The target is a VRR-NUC domain-containing protein from Enterococcus, possibly a single domain of a longer chain. The binding site spans a strand and a neighboring helical surface. The binder is a nanobody (VHH), and its residues are numbered sequentially rather than by an antibody scheme.

Target sequence: MILEKDVESYFKKQIEKKGAWCPKWESPGTRGVPDRLVFLPEGRITVVEMKRPKGGVVSKSQKKIAEKLRDLGHSVWHCYSKEEADWLINTFEEMGWLQ

Starting nanobody: QVQLVESGGGLVQAGGSLRLSCAASGFTGSIYGDHWYRQAPGKEREWVAAILDKGGNIHYADSVKGRFTISRDNAKNTVYLQMNSLKPEDTAVYYCNVDIKSDDGTFTRYWGQGTQVTVSS

Co-folded model of the target and the binder:
């Protein structure tokens, strides 16, 4: 069984190899923030919510935070597996967010 | 087998509009991302727009922001690119690209054949 932390560790490792910085986002006064901030070249920032491959569910508080971020013009990404992590990183490369 | 059917290209005068469509069929699993790319004569193919996470994430290249709108009809598995205020610099072959996650978790990217957009001054 692949755990959420296994997917999260993989994503962080792979994207940091590409020149990003991927610290955990902790916000003690706010429930439902995405798991990871992703600092990308050229001053770009995005966020990624990690979910386990089976039974991963976006909670009500996570949906509210995601909506707030999107209303401010920020993308919120979801990642359910190592395969999705690879796809996200490739997508960021295709979009010119990574070099 | 997966099929992507692109349509909506053509010749238009500067300042005009076109709407591109890309309908996907012949697959199992889920579409996780739709992109539009374009390639002008003598240039490398460049990314134009994306609609990801089944419609939850939308992004544009700086050169088209405010003029192009990407959207998706999930029931028809069709992505659209509404192109307004077209400029001669938008002249290119436009390609759709679809990322499909199969039931075994494998992602595969599929490309359309391309549709020509020509913007005359």
């Amino acid at each position: 069984m692949i755990l959420e932390k296994d997917v999260e560790s993989y994503f962080k490792k792979q994207i940091e190899k590409k020149g990003a910085w991927c610290p955990k986002w902790e916000s003690p006064g706010t429930r439902g923030v995405p798991d990871r901030l992703v600092f990308l070249p050229e001053g770009r920032i995005t966020v990624v919510e990690m979910k386990r491959p089976k039974g991963g569910v976006v909670s009500k508080s996570q949906k509210k935070i995601a909506e707030k971020l999107r209303d401010l013009g920020h993308s919120v990404w979801h990642c359910y597996s190592k395969e999705e992590a690879d796809w996200l990183i490739n997508t960021f490369e295709e979009m010119g967010w990574l070099q | 087998q997966v099929q992507l059917v692109e349509s909506g290209g053509g010749l238009v005068q500067a300042g005009g509009s076109l709407r591109l469509s890309c309908a996907a069929s012949g697959f199992t699993g889920s579409i996780y991302g739709d992109h539009w790319y374009r390639q002008a004569p003598g240039k490398e193919r460049e990314w134009v727009a994306a609609i990801l996470d089944k419609g939850g994430n939308i992004h544009y290249a700086d050169s088209v922001k405010g003029r192009f709108t990407i959207s998706r009809d999930n029931a028809k598995n069709t992505v659209y690119l509404q192109m307004n205020s077209l400029k001669p610099e938008d002249t290119a072959v436009y390609y759709c690209n679809v990322d499909i996650k199969s039931d075994d978790g494998t992602f595969t990217r599929y490309w359309g054949q391309g549709t020509q957009v020509t913007v005359s001054s």

In the starting complex, nanobody CDR2 lies along target strand residues Ser75 to Trp77 and reaches Trp87, Met95 and Trp97. CDR3 meets helical residues Glu83, Glu84, Trp87 and Glu94, with support from CDR1 at Trp87 and from the framework at Glu94 and Met95. Nothing here is measured: the structures are predicted, and every effect on binding is a judgment drawn from how a model rates the interface. Each mutant is made from, and compared with, the best design so far, called the working design. All mutations are in the nanobody.

G55L places a side chain in CDR2 where Gly55 has no consistent contact with the target. The mutant is far more likely to bind, by the model, and becomes the working design. Leu55 rests against target Trp77 and His78, and nanobody Asp53 now touches target Trp77 and Trp87. The leucine probably covers ring surfaces that glycine cannot reach.

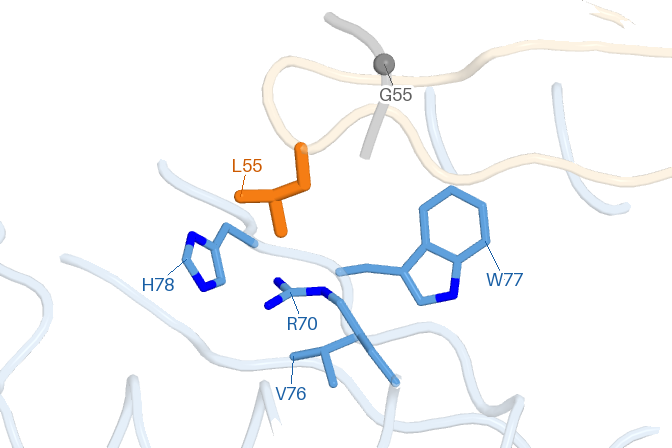
G55L near target Arg70, Val76, Trp77 and His78, with the old binder laid onto the new pose, the old side chain in gray, the new one in orange and target residues in blue. Only one of the repeated predictions is pictured each time, with dashes for its possible hydrogen bonds; the text counts only contacts that most of the models share.

F107Y adds a hydroxyl to CDR3 Phe107, whose ring lies against target Glu83, Glu84 and Trp87. It ranks far worse and is discarded. Tyr107 touches the same residues, but the pose shifts and nanobody Lys101 loses its salt bridge to target Glu84. The site may be unable to accommodate the longer, more polar ring without displacing the nanobody.

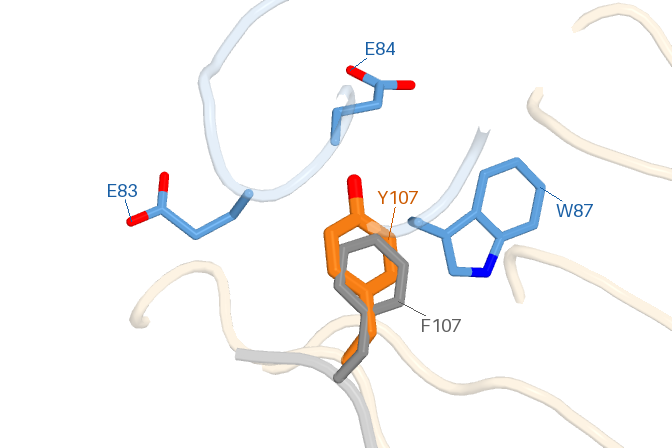
F107Y with target Glu83, Glu84 and Trp87.

R109K exchanges one positive residue for another in CDR3, where Arg109 forms a salt bridge with target Glu94. This mutation is predicted to be helpful and is carried forward. Lys109 makes the same salt bridge, so the contacts do not explain the gain, although the smaller charged group may fit more easily.

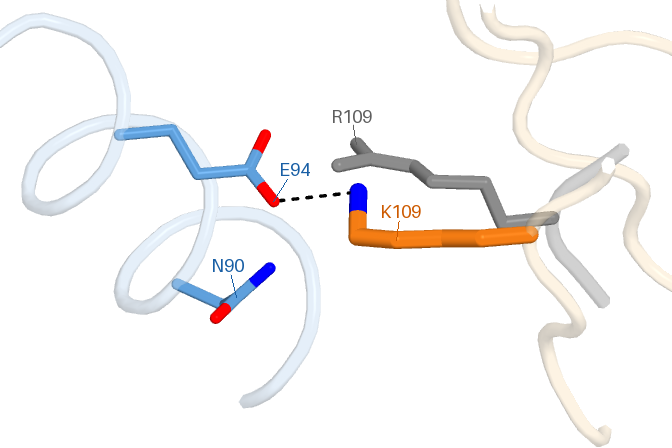
R109K with target Asn90 and Glu94.

S30T adds a methyl group to CDR1 Ser30, which has no lasting contact with the target. The mutant ranks about level with the working design and is not kept. Thr30 also stays clear of the target, and a hydrogen bond gained between nanobody Asn57 and target Ser75 brings no evident benefit.

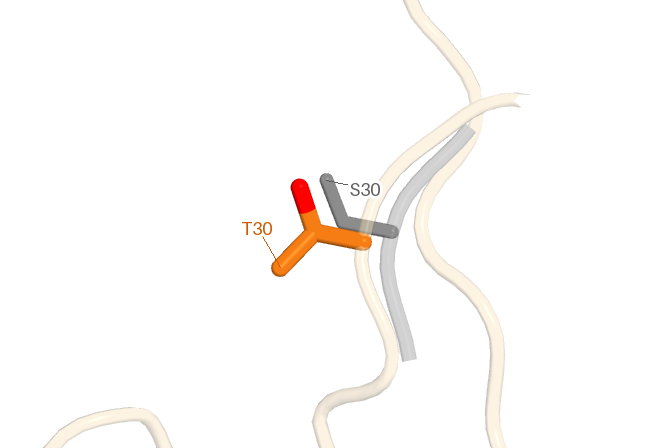
S30T, with no target residue close enough to be drawn.

S102D introduces a negative charge at CDR3 Ser102, another residue off the interface. The change is predicted to be harmless, but with no gain the serine stays. Asp102 finds no partner, which probably accounts for the tolerance, although nanobody Leu55 slips away from target Trp77.

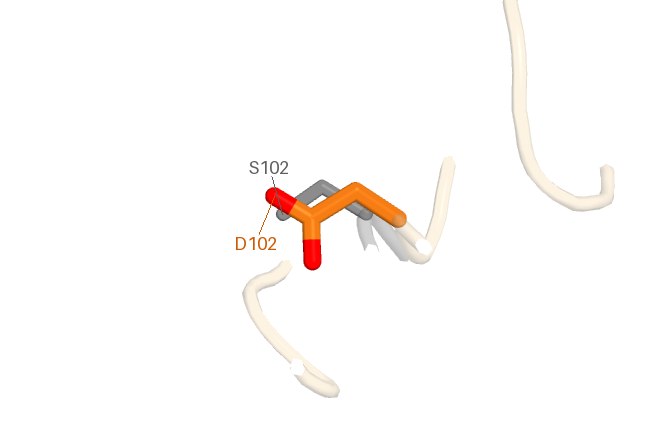
S102D, with no target residue near enough to show.

D104R reverses the charge of CDR3 Asp104, which does not engage the target. By the model, binding is about as likely as before, and the working design is unchanged. Arg104 is apparently too remote to pair with the target's glutamates.

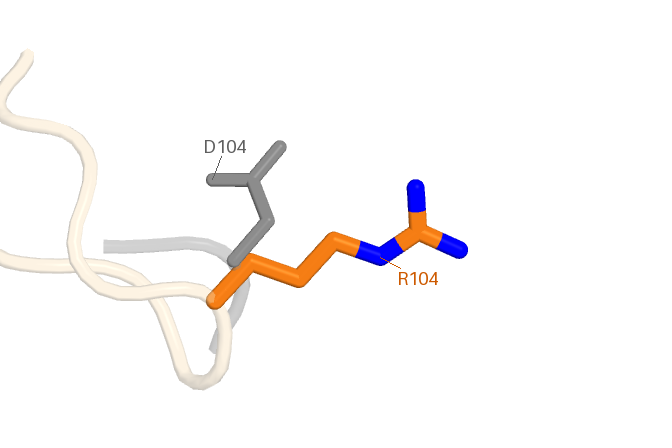
D104R, with no target residue within drawing range.

W47K replaces framework Trp47, which leans on target Met95, with a flexible, charged side chain. The mutant ranks worse and is dropped. Lys47 still touches Met95 and hydrogen bonds to the backbone of target Glu94. However, nanobody Tyr37 loses its hydrogen bond to Glu94, and CDR2 Leu52 and Asn57 lose packing with target Trp87 and Ser75, respectively. The broad indole likely suits the nonpolar methionine better and helps seat the surrounding residues.

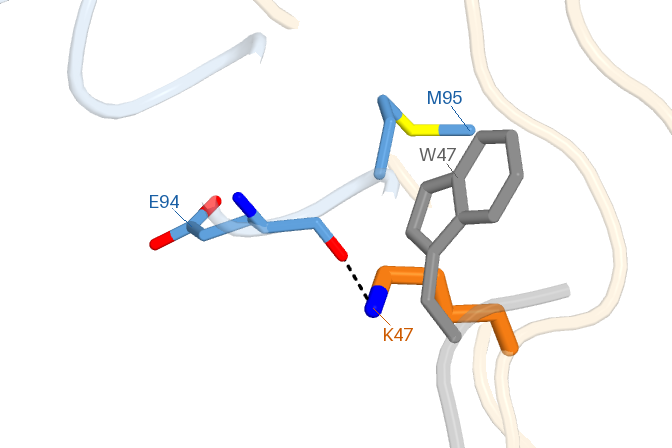
W47K with target Glu94 and Met95.

D99S removes the charge from CDR3 Asp99, which touches and hydrogen bonds to target Trp87 but also lies close to the like charge of Glu94. The mutation is predicted to be harmful, so Asp99 is retained. Ser99 preserves both interactions with Trp87, and nanobody Trp47 gains contact with Glu94. In CDR2, though, Asp53 leaves target Trp77 and Trp87, and Asn57 no longer nestles against Ser75. Any relief of repulsion seems to be outweighed, perhaps because the carboxylate is a stronger hydrogen bond acceptor or helps organize the loops.

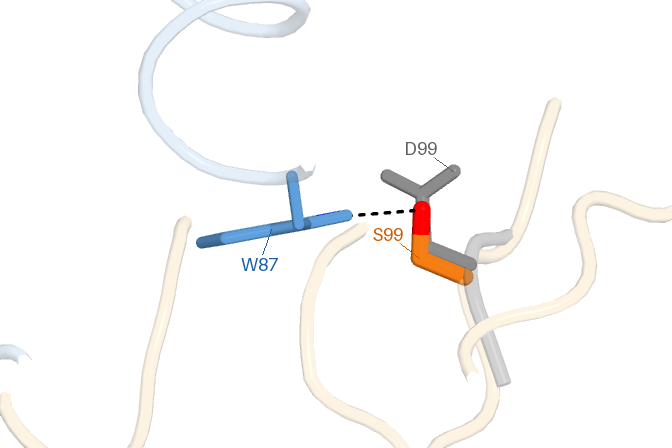
D99S with target Trp87.

K109P puts proline in place of CDR3 Lys109, the salt bridge partner of target Glu94. This mutant is less likely to bind, by the model, and is set aside. Pro109 makes no regular contact with the target. The missing charge pair is the simplest explanation, though proline may also strain the backbone.

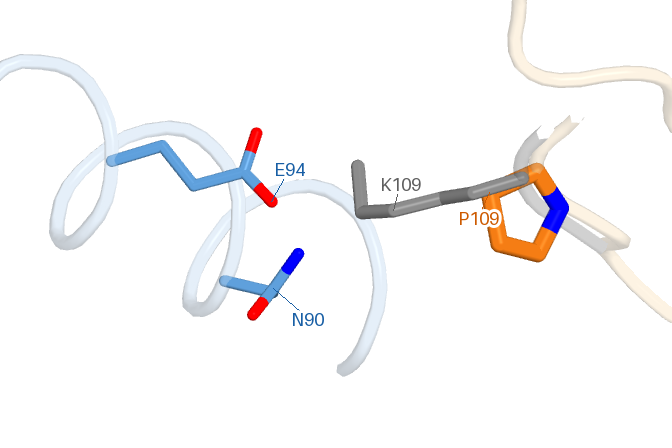
K109P with target Asn90 and Glu94.

D53F substitutes an aromatic ring for CDR2 Asp53, which touches target Trp77 and Trp87. The result ranks worse, and the aspartate stays. Phe53 settles against neither tryptophan, and nanobody Leu52 loses target Met95, while nanobody Trp47 picks up Glu94. The ring may be too bulky to occupy the aspartate's position, despite the aromatic surface nearby.

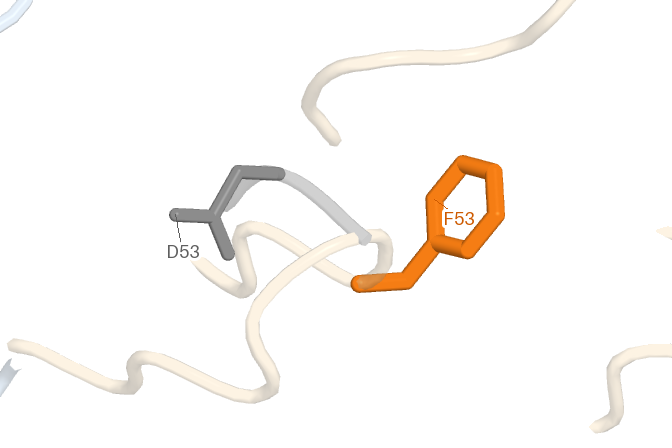
D53F, with the old binder laid onto the new pose and no target residue close enough to be drawn.

L52F enlarges CDR2 Leu52, which sits among target Trp77, Trp87, Thr91 and Met95. The mutant is more likely to bind, by the model, and becomes the working design. Phe52 contacts the same residues, the backbone of nanobody Leu55 gains a hydrogen bond to target Arg70, and nanobody Trp47 extends to Glu94. Nanobody Asp53 gives up both tryptophans, and Tyr32 loses a contact with target Glu84. The flat ring probably fills this largely nonpolar pocket more completely than leucine does.

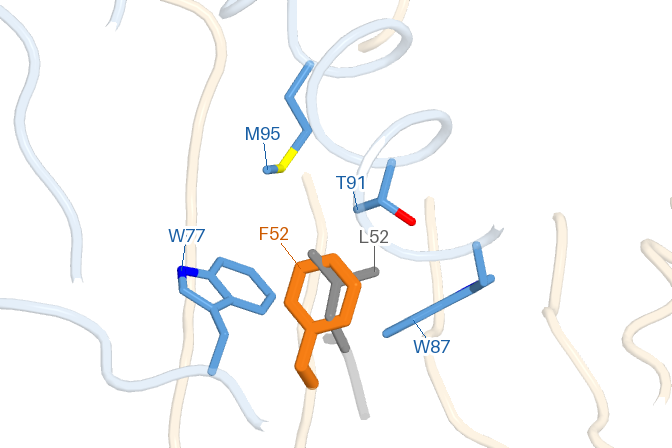
L52F with target Trp77, Trp87, Thr91 and Met95.

F52Y adds a hydroxyl to the newly installed Phe52, in the pocket lined by target Trp77, Trp87, Thr91 and Met95. It is predicted to be very harmful and is rejected. Tyr52 loses Met95 while keeping the other contacts. The pocket likely offers the hydroxyl little room or no good hydrogen bond partner.

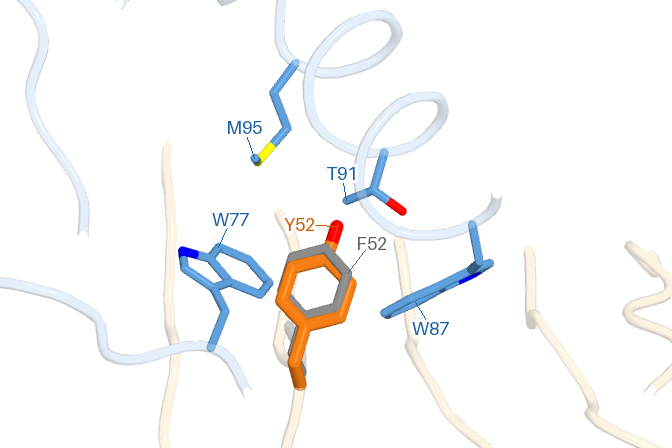
F52Y with target Trp77, Trp87, Thr91 and Met95.

F52M trades the same ring, with its contacts to Trp77, Trp87, Thr91 and Met95, for an unbranched nonpolar chain. This mutant ranks far worse, leaving Phe52 in place. Met52 also misses target Met95, and the hydrogen bond from the Leu55 backbone to target Arg70 disappears, although nanobody Tyr32 regains Glu84. Hydrophobicity alone appears insufficient, since leucine and phenylalanine both have shapes that reach Met95 and both outrank methionine.

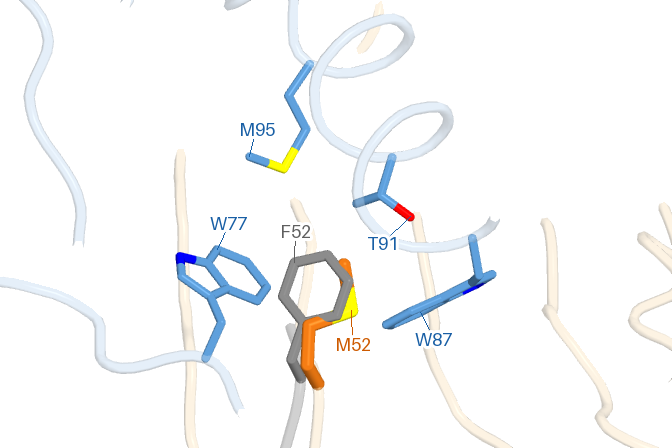
F52M with target Trp77, Trp87, Thr91 and Met95.

F107D puts a short acidic side chain where CDR3 Phe107 meets target Glu83, Glu84 and Trp87. Binding becomes far less likely, by the model, and the mutation is discarded. The mutant cannot be placed on the target with confidence, so its contacts are unknown. Losing the ring and bringing a negative charge toward the glutamates are both plausible causes.

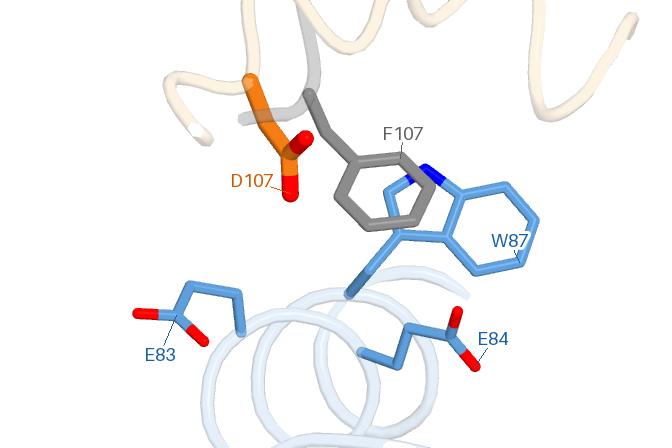
F107D with target Glu83, Glu84 and Trp87.

F107W sets a larger aromatic group at the same position, in place of the phenyl ring against Glu83, Glu84 and Trp87. It ranks worse and is not adopted. Trp107 holds only target Trp87, and the salt bridge between nanobody Lys101 and target Glu84 breaks, as it does with tyrosine. The indole seems too large to lie along the glutamates, though its mostly nonpolar surface may limit the penalty.

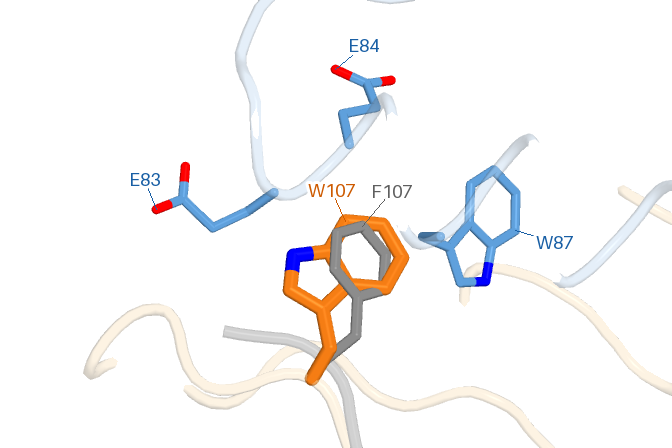
F107W with target Glu83, Glu84 and Trp87.

D104R is tested again, now alongside Phe52, with Asp104 still away from the target. The mutation is predicted to be neutral and is not kept. Arg104 again makes no contact, suggesting that charge at this position matters little in either background.

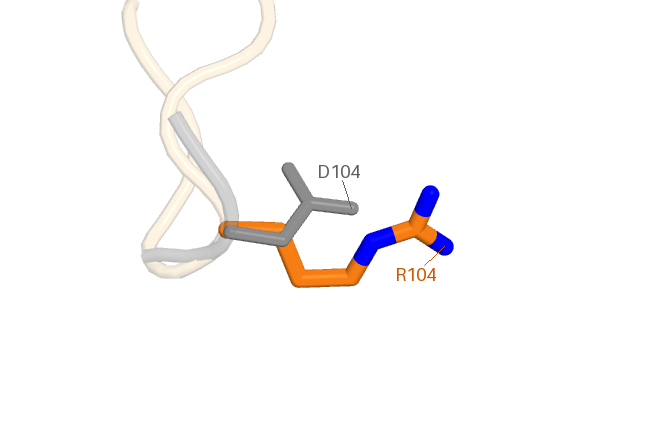
D104R in the Phe52 background, with no target residue close enough to be drawn.

L55F enlarges CDR2 Leu55, which lies against target Trp77 and His78 and hydrogen bonds to Arg70 through its backbone. The mutant ranks about the same, so leucine remains. Phe55 keeps these interactions and also reaches target Trp87, while nanobody Tyr32 touches Glu84. Leucine probably covers the useful surface already, leaving little for a larger hydrophobe to add.

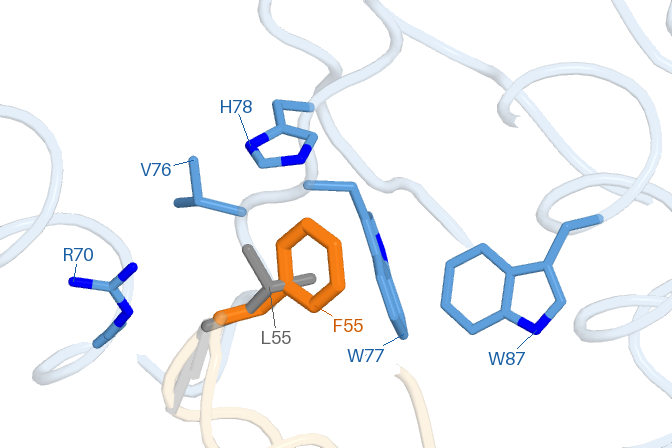
L55F with target Arg70, Val76, Trp77, His78 and Trp87.

F107H introduces a smaller, polar ring where Phe107 spans target Glu83, Glu84 and Trp87. The model predicts it to be strongly harmful, and Phe107 stays. His107 touches Trp87 and hydrogen bonds to Glu84, but no longer packs along either glutamate. Together, the substitutions here suggest a need for a nonpolar ring of phenylalanine's size, for which a hydrogen bond does not compensate.

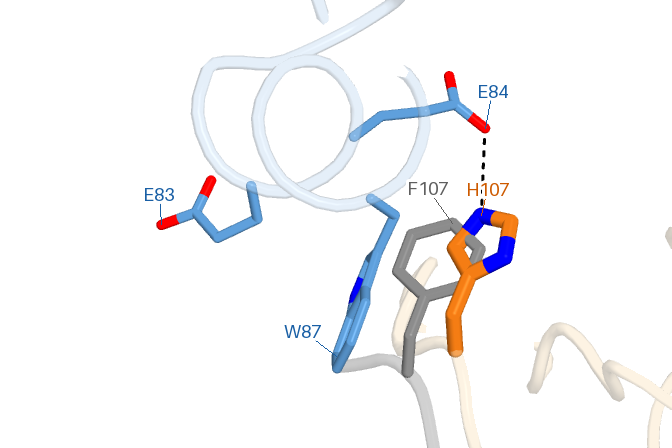
F107H with target Glu83, Glu84 and Trp87.

The best design overall carries G55L, R109K and L52F. It ranks far better than the starting nanobody, and its interface is predicted with confidence.

Final nanobody: QVQLVESGGGLVQAGGSLRLSCAASGFTGSIYGDHWYRQAPGKEREWVAAIFDKLGNIHYADSVKGRFTISRDNAKNTVYLQMNSLKPEDTAVYYCNVDIKSDDGTFTKYWGQGTQVTVSS

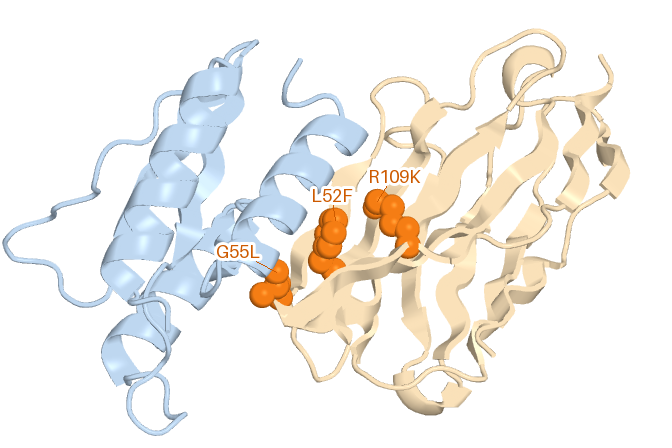
The whole final complex, with the target in pale blue, the nanobody in pale orange and the side chains that differ from the start as orange spheres.

The predictions favor a binder that covers the target's Trp77, Trp87 and Met95 with closely fitted nonpolar side chains. Phenylalanine is preferred at nanobody position 52, in the pocket these residues form with Thr91, and at position 107, across Glu83, Glu84 and Trp87. Position 55 needs a hydrophobe over target Trp77 and His78, with leucine and phenylalanine about equal, and position 47 favors tryptophan beside Met95.

Around this core, the predictions favor a positive residue at 109 for target Glu94, lysine ahead of arginine, and aspartate at 99 for Trp87. Nanobody Lys101 pairs with target Glu84, Tyr37 hydrogen bonds to Glu94, Tyr32 rests on Trp87, and Asn57 and His59 hold the strand, although none of these is tested by mutation. Positions 30, 102 and 104 are indifferent to the changes tried. The changes to avoid are polar or larger side chains at 107, tyrosine or methionine at 52, phenylalanine at 53, lysine at 47, serine at 99 and proline at 109.